# Fitting a helical minibinder to a DUF3168 domain

How do you cover a surface that is oily in one place and polar right next door? That was the problem at this site on a DUF3168 domain-containing protein, where strands bearing aromatic and aliphatic side chains lay beside loops offering charges, hydroxyls and backbone groups. Any polar group buried there would give up its water and need another partner.

The target sequence: MDPQQEIFTELRARLLRLFPNSVYDGALPDASTPYPFLYLGESTADDDANKSAVFGEVTQSVHVWMADVKKRGTLSSMMLDVKKVARAINRTKNFQWQVSGIHQTILPDKTTKTPLLHGVVEMTFSFS

The starting binder, 64 residues forming a leading loop and two helices: DDRPDNTPEEAVRFGFRLMALTRRYMRENGLTDFEAADAYVQEKILDPLFEIAMRERAADEAAQ

Co-folded model of the target and the binder:
């Protein structure tokens, strides 16, 4: 299986165990979906045919929406759990994995009458 | 206050739209601070003149 698909499937499965019924991808959550929820976003893969120990990297984003701007601490805790889940992935069927980088941010969305918090965790997974 | 409240579907759509606009703004202006750029783009997306400019840019790209 493609390494990009393997890490996506594994990450999704682990996040669903931690956040039951709260993880989405591809299809957008419907209007009745409770906050907070997670969305697996953009993924890119880069193969590195010249490296002896690392065959490439996959970057996968995880997004979290929170309906209450006063719950920044709760959002931060959820994002921490996402990072812990990602760091725990060491092997999938065909590849070994190591998180080689994480970038995160919390973006207030003030374009709406009731502001939202949008957490972004961008994780780089090296595979070999 | 006549700004909309977003459903979860709209929040995801709009959130990704904002990130895409922010990334483009950063590329066009050589910026590296995503959070600052996002705050600026959010302020401008509420400006009717910004909406008109974005529509004109999209029309120009479609005409190429």
């Amino acid at each position: 299986m493609d390494p990009q698909q393997e890490i996506f499937t594994e990450l999704r499965a682990r996040l669903l165990r931690l956040f039951p019924n709260s993880v989405y991808d591809g299809a957008l959550p419907d209007a009745s979906t409770p906050y907070p929820f997670l969305y697996l976003g953009e993924s890119t893969a880069d193969d590195d045919a010249n490296k002896s120990a690392v065959f490439g990297e996959v970057t996968q984003s995880v997004h979290v929406w929170m309906a209450d701007v006063k719950k920044r601490g709760t959002l931060s805790s959820m994002m921490l759990d996402v990072k812990k889940v990602a760091r725990a992935i060491n092997r999938t069927k065909n590849f070994q994995w190591q998180v080689s980088g994480i970038h995160q941010t919390i973006l207030p969305d003030k374009t709406t009458k009731t502001p939202l918090l949008h957490g972004v965790v961008e994780m780089t997974f090296s595979f070999s | 206050d006549d700004r909309p409240d977003n459903t979860p579907e709209e929040a995801v759509r709009f959130g990704f739209r904002l990130m895409a606009l922010t990334r483009r703004y950063m590329r066009e202006n050589g910026l590296t601070d995503f959070e600052a750029a996002d705050a600026y783009v959010q302020e401008k997306i509420l400006d009717p003149l910004f909406e008109i400019a974005m529509r004109e840019r999209a029309a120009d790209e479609a005409a190429q």

Every structure and outcome here was predicted by computer, and none was measured. Mutations always refer to the binder, and the starting sequence served as the first running best.

## 1. Thr7Leu

Thr7, in the binder's leading loop, rested against the target's Ala31. According to the structural model, Thr7Leu sharply decreased binding, and it was dropped. No reliable pose emerged, so one could only suspect that a larger, greasier side chain suited this loop poorly.

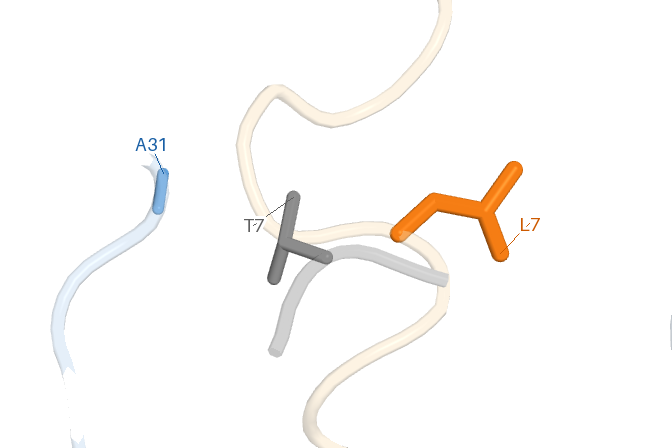
Thr7Leu, overlaid on the earlier design's pose near target Ala31, with the old side chain gray, the new one orange and target residues blue. Dashes in these pictures mark polar contacts in a single prediction; a bond that most other predictions lack is treated as absent in the text.

## 2. Val12Phe/Phe14Arg/Phe34His

In the first helix, Val12 sat among the target's Leu28, Pro29, Phe37, Tyr39 and Trp65, and Phe14 touched its Thr111. Phe34, in the second helix, lay on target Leu107. Introducing these mutations lowered the predicted affinity, and they were discarded. The model could not place this binder with confidence. Crowding at position 12 was plausible, but no mutation could be singled out.

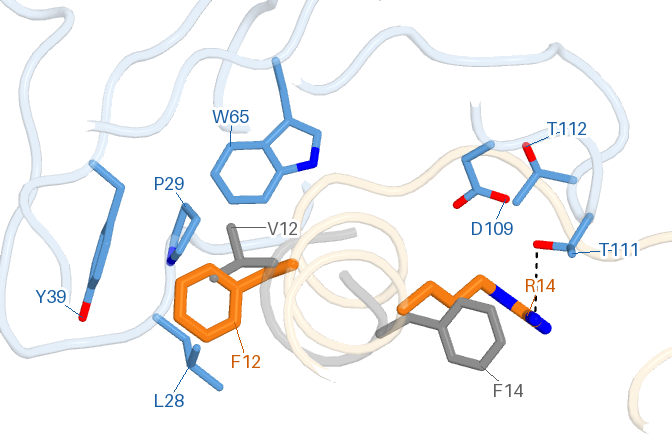
Val12Phe and Phe14Arg with target Leu28, Pro29, Tyr39, Trp65, Asp109 and Thr111.

## 3. Asp38His

Asp38, in the second helix, leaned on the target's Leu107. When we put Asp38His into the binder, predicted affinity rose, making this the running best. Histidine kept that contact, while binder Ala11 reached target Tyr35 and binder Leu18 reached target Thr111. A largely neutral ring was probably a better neighbor for leucine than a carboxylate, which is costly to strip of water.

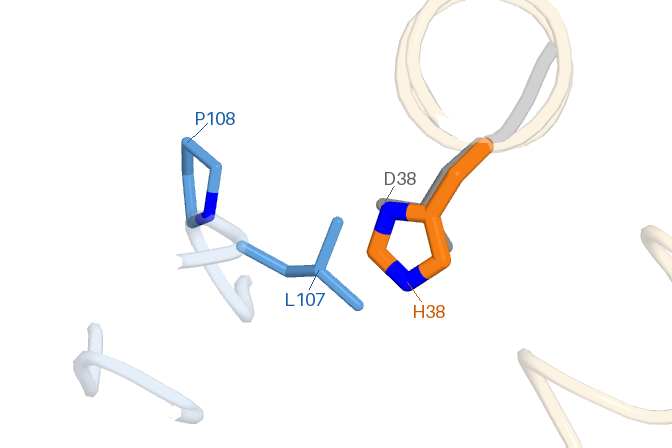
Asp38His beside target Leu107 and Pro108.

## 4. Thr7Asn

Thr7 now touched the target's Ala31 and hydrogen-bonded through its backbone to the target's Tyr35. In the model, Thr7Asn left binding essentially unaffected, and threonine stayed. Asparagine retained the Ala31 contact without the backbone bond. Set beside leucine, this suggested that a small polar residue was easier to accommodate here.

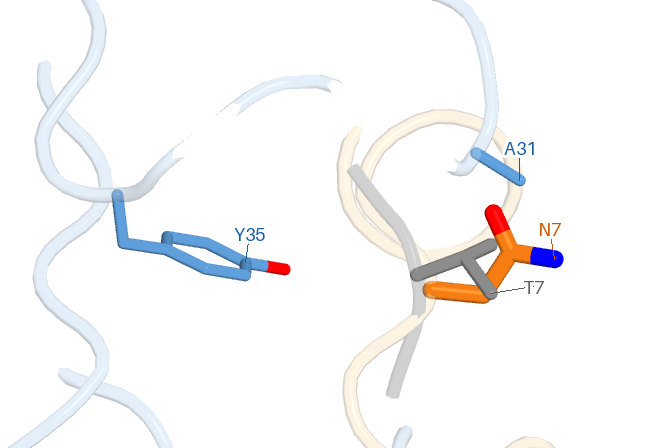
Thr7Asn near target Ala31 and Tyr35.

## 5. Ala37Ser

Ala37, in the second helix, had no lasting contact with the target. Introducing Ala37Ser raised the predicted affinity, and this design became the running best. Serine made no lasting contact either, but the binder's Asn6 gained hydrogen bonds to the backbone of target Lys113 and Thr114, while some packing on target Tyr35 and Thr111 disappeared. Any effect was presumably indirect, and the contacts did not reveal its route.

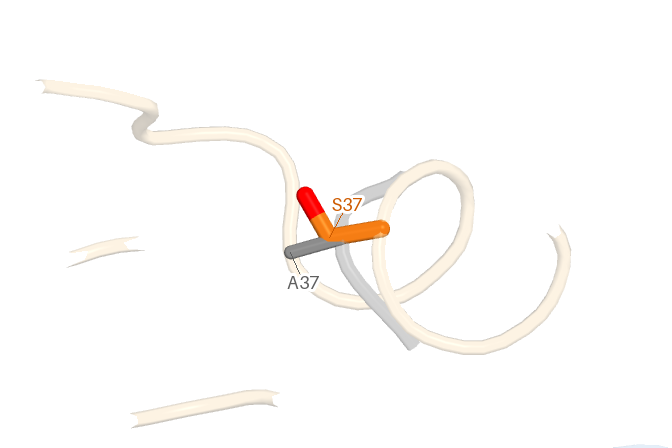
Ala37Ser, with no target residue near enough to be drawn.

## 6. Phe14Ser/Ser37Ala/Phe50Tyr

By now Phe14 only grazed the target's Thr111, Ser37 had no steady partner, and Phe50, in the second helix, lay against that same threonine. When we put these mutations into the binder, computed affinity rose. This became the running best, with His38 retained and alanine restored at 37.

Ser14 hydrogen-bonded to the target's Asp109 and Thr111, Tyr50 kept the Thr111 contact, and Ala37 remained out of touch. A small hydroxyl plausibly suited this polar loop better than an underused phenyl ring, although the mutations' contributions could not be separated.

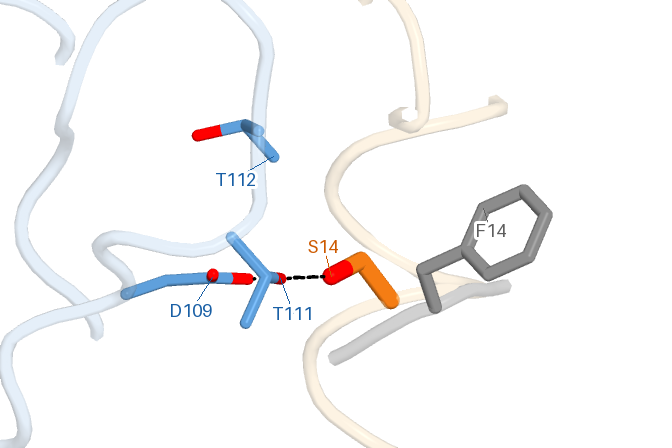
Phe14Ser beside target Asp109, Thr111 and Thr112.

## 7. Phe34Lys

Phe34 still covered the target's Leu107. According to the structural model, Phe34Lys left binding about the same, so the running best stood. Lysine gave up Leu107 and merely brushed target His103. The aromatic contact thus seemed dispensable, perhaps because the binder's His38 also lay on that leucine.

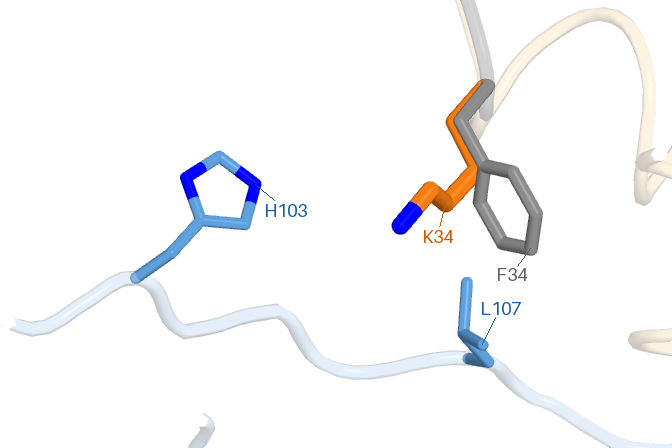
Phe34Lys with target His103 and Leu107.

## 8. Asp1Ile/Phe34Tyr/Tyr50Val

Asp1, at the binder's tip, touched target Lys113, while Phe34 and Tyr50 met target Leu107 and Thr111, respectively. Introducing the three mutations lowered the modelled affinity, and none was kept. Tyr34 held its contact, but Ile1 and Val50 found no steady partners, and binder Asp5 lost its salt bridge to target Lys113. A looser hold on that loop was a likely cause, though not traceable to one mutation.

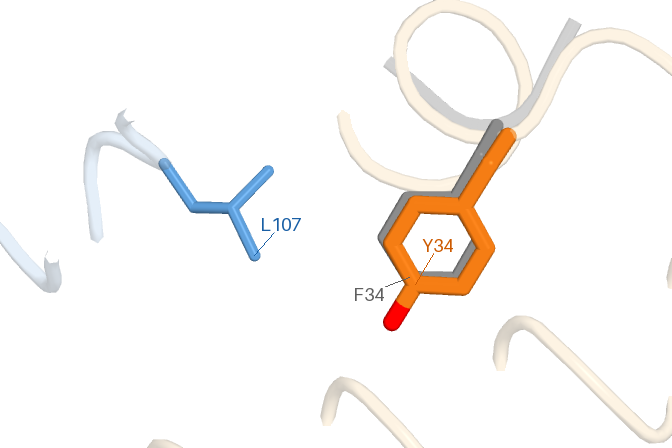
Phe34Tyr against target Leu107.

## 9. Glu9Val

Glu9, early in the first helix, lay against the target's Leu28. When we put Glu9Val into the binder, predicted affinity fell, so glutamate stayed. Valine touched Leu28 too, and the local contacts offered no explanation. Its branched side chain is less comfortable in a helix, which might have accounted for the reshuffled contacts of the adjoining binder loop.

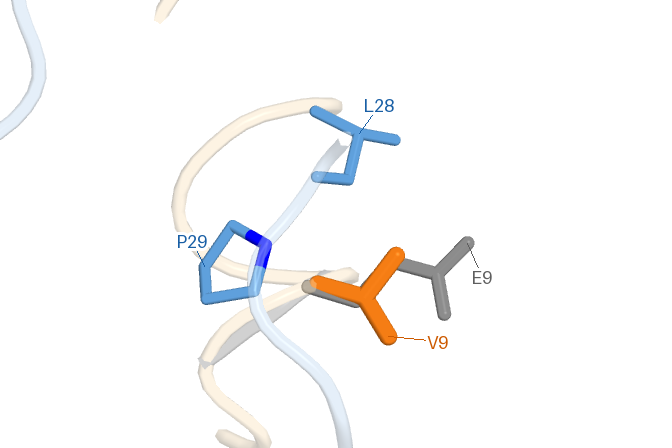
Glu9Val near target Leu28 and Pro29.

## 10. Phe16Ile

Phe16, in the first helix, nestled against the target's Tyr39, His63 and Trp65. According to the structural model, Phe16Ile greatly decreased binding, and it was rejected. Isoleucine still met His63 and Trp65 but no longer reached Tyr39. Being hydrophobic was apparently not enough, as this aromatic cluster seemed to call for a broad, flat ring.

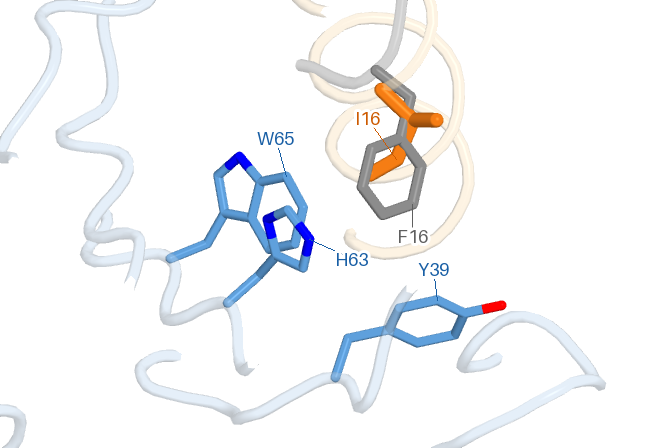
Phe16Ile among target Tyr39, His63 and Trp65.

## 11. Pro8Glu

Pro8, at the start of the first helix, was tucked among the target's Pro29, Ala31, Thr33, Tyr35 and Phe37. Introducing Pro8Glu lowered the predicted affinity steeply, and proline stayed. Glutamate kept all those neighbors except Ala31. It probably paid for bringing a charge into a mostly nonpolar niche, and for giving up proline's compact, rigid shape.

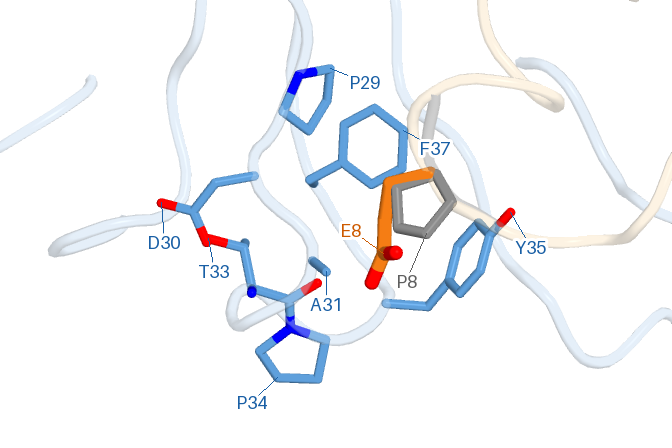
Pro8Glu surrounded by target Pro29, Ala31, Thr33, Tyr35 and Phe37.

## 12. Ala11Val

Ala11, in the first helix, fitted against the target's Tyr35 and Trp65, with a backbone hydrogen bond to the latter. When we put Ala11Val into the binder, computed affinity fell, leaving the running best unchanged. Valine touched Trp65 and picked up target Leu116, but lost Tyr35 and the hydrogen bond. The added bulk likely kept the helix from seating as closely.

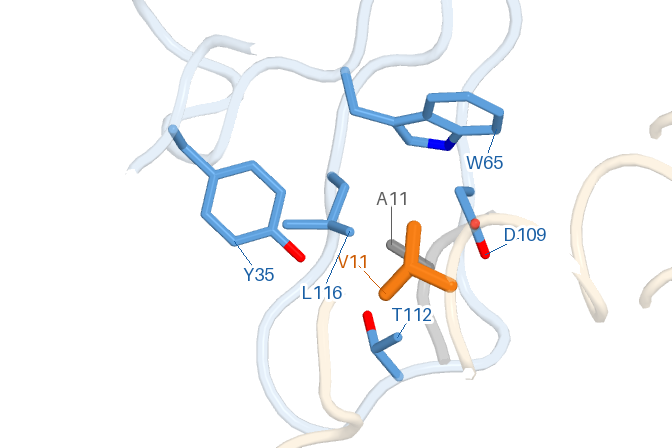
Ala11Val with target Tyr35, Trp65 and Leu116.

## 13. Asn6Tyr/Gly15Ser/His38Met

Asn6, in the leading loop, hydrogen-bonded through its backbone to target Tyr35 and through its side chain to the backbone of target Lys113 and Thr114. Gly15, in the first helix, skimmed the target's Trp65, Asp109 and His118, and His38 lay on its Leu107. The model predicted that these mutations would sharply decrease binding, and they were set aside. No dependable pose was found. Extra bulk at 6 or 15 might have interfered, but the cause remained unresolved.

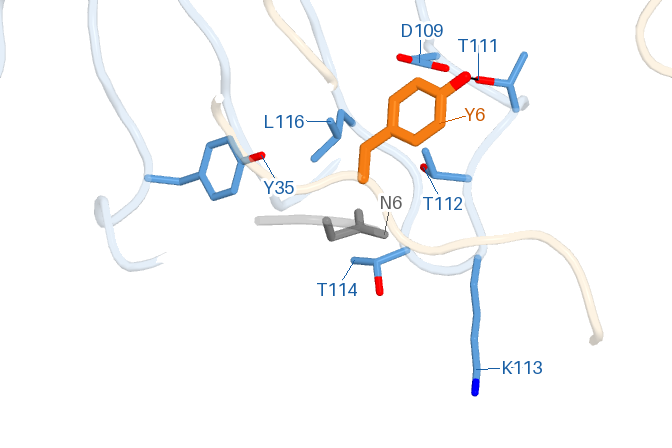
Asn6Tyr near target Tyr35, Thr112, Lys113 and Thr114.

## 14. Pro8Ile

Pro8 still occupied the niche lined by the target's Pro29, Ala31, Thr33, Tyr35 and Phe37. Introducing Pro8Ile lowered the predicted affinity, and it was not adopted. Isoleucine kept Thr33 and Phe37 and reached target Tyr24, but lost the rest, while binder Glu9 came near the like-charged target Asp30. The setback was smaller than with glutamate, suggesting that nonpolar character helped but proline's shape mattered too.

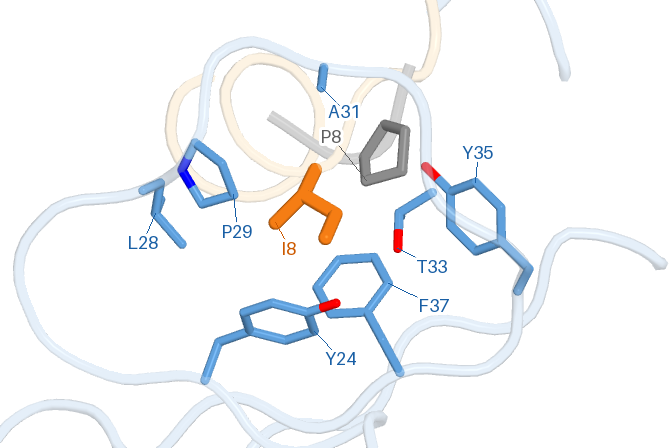
Pro8Ile with target Tyr24, Pro29, Thr33, Tyr35 and Phe37.

## 15. Gln42Asp

Gln42, in the second helix, hydrogen-bonded to the backbone of the target's Pro108 and Lys110 and touched its Thr111. When we put Gln42Asp into the binder, modelled affinity fell, so glutamine remained. Aspartate kept the bond to Lys110, lost Pro108 and Thr111, and sat close to target Asp109. Charge repulsion, a shorter reach and the missing amide donor probably all counted against it.

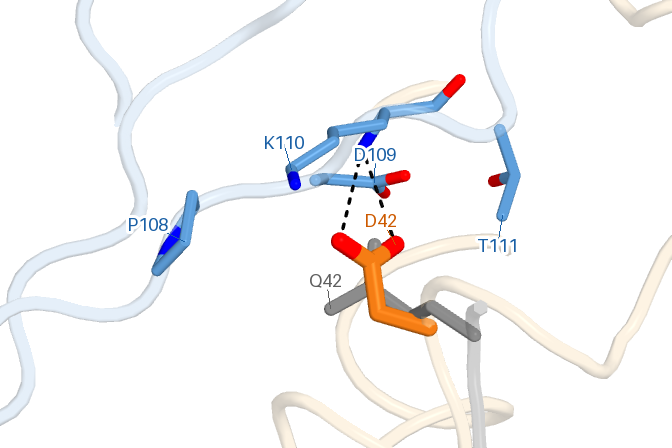
Gln42Asp beside target Pro108, Asp109, Lys110 and Thr111.

## 16. Asn6Leu

Asn6 linked the binder's loop to target Tyr35, Lys113 and Thr114. According to the structural model, Asn6Leu decreased binding, and the running best stood. Leucine preserved the backbone bond to Tyr35 and leaned on target Thr112 and Leu116, but let go of Lys113 and Thr114. The new packing apparently did not make up for leaving that stretch of loop.

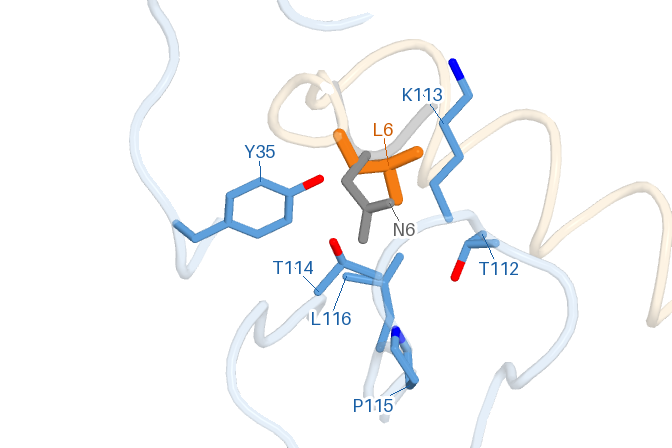
Asn6Leu with target Tyr35, Thr112, Lys113, Thr114 and Leu116.

## 17. Asn6Pro

Again the starting point was Asn6, with its bonds to target Tyr35, Lys113 and Thr114. Introducing Asn6Pro kept the predicted affinity about level, and asparagine was retained. Proline preserved the backbone bond to Tyr35 and settled against the target's Thr112, Lys113, Thr114 and Leu116. Unlike leucine, it stayed with Lys113 and Thr114, so snug packing and a stiffer backbone might have replaced the side-chain hydrogen bonds.

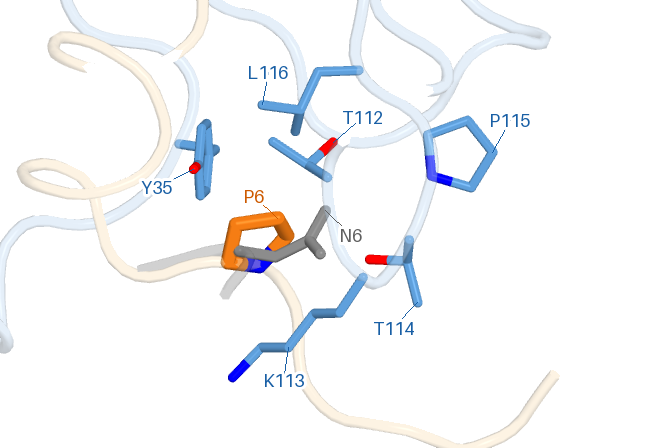
Asn6Pro against target Tyr35, Thr112, Lys113, Thr114 and Leu116.

## 18. Thr7Arg/Val12Ala/Glu35Asp

Thr7 lightly brushed target Tyr35, Val12 filled the space among target Leu28, Pro29, Phe37 and Trp65, and Glu35, in the second helix, hydrogen-bonded and packed against target Thr105. When we put these mutations into the binder, predicted affinity fell steeply, and they were discarded. Arg7 only skimmed the target, Ala12 kept just Trp65, and Asp35 held the hydrogen bond without the packing. Lost hydrophobic filling at 12 was a natural suspect, but it was never tested alone.

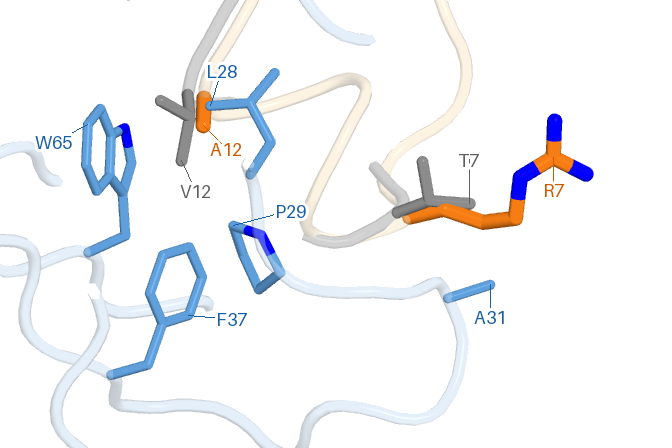
Val12Ala and Thr7Arg with target Leu28, Pro29, Ala31, Phe37 and Trp65.

## What this target asked of a binder

The best overall was design 6, carrying Phe14Ser/Asp38His/Phe50Tyr relative to the start. It had a confidently modelled interface and was predicted to bind far better than the starting binder.

Its sequence: DDRPDNTPEEAVRSGFRLMALTRRYMRENGLTDFEAAHAYVQEKILDPLYEIAMRERAADEAAQ

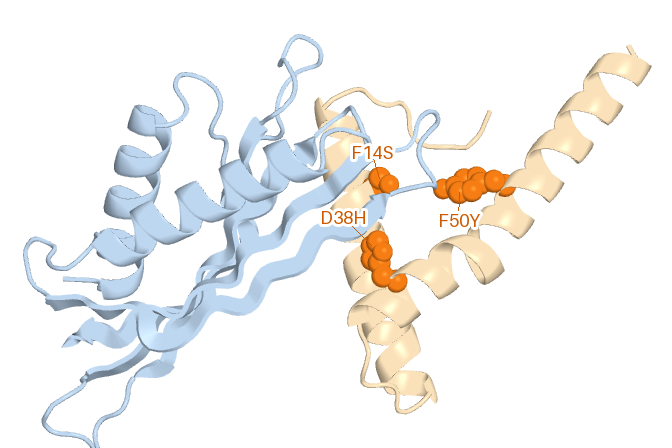
The whole final complex, with the target pale blue, the binder pale orange and side chains that differ from the start as orange spheres.

The predictions favored a closely fitted first helix: proline at 8 in the niche by target Tyr35 and Phe37, a small alanine at 11 against target Trp65, and an aromatic ring at 16 spanning target Tyr39, His63 and Trp65. Valine at 12 joined these patches, though the evidence for it came only from combined mutations.

Along the target's loop from Pro108 to Thr114, they favored neutral hydrogen-bonding partners, namely glutamine at 42 and, less certainly, serine at 14. Binder position 6 accepted asparagine or proline, and position 7 threonine or asparagine. Beside target Leu107, histidine at 38 was preferred to aspartate, while position 34 tolerated losing its ring.

They disfavored acidic side chains in the Pro8 niche or at 42 near target Asp109, extra bulk at 11, and added grease for its own sake. Leucine at 6 or 7, isoleucine at 8 and valine at 9 all lowered predicted affinity, suggesting that hydrophobic side chains paid off here only where their shape fitted.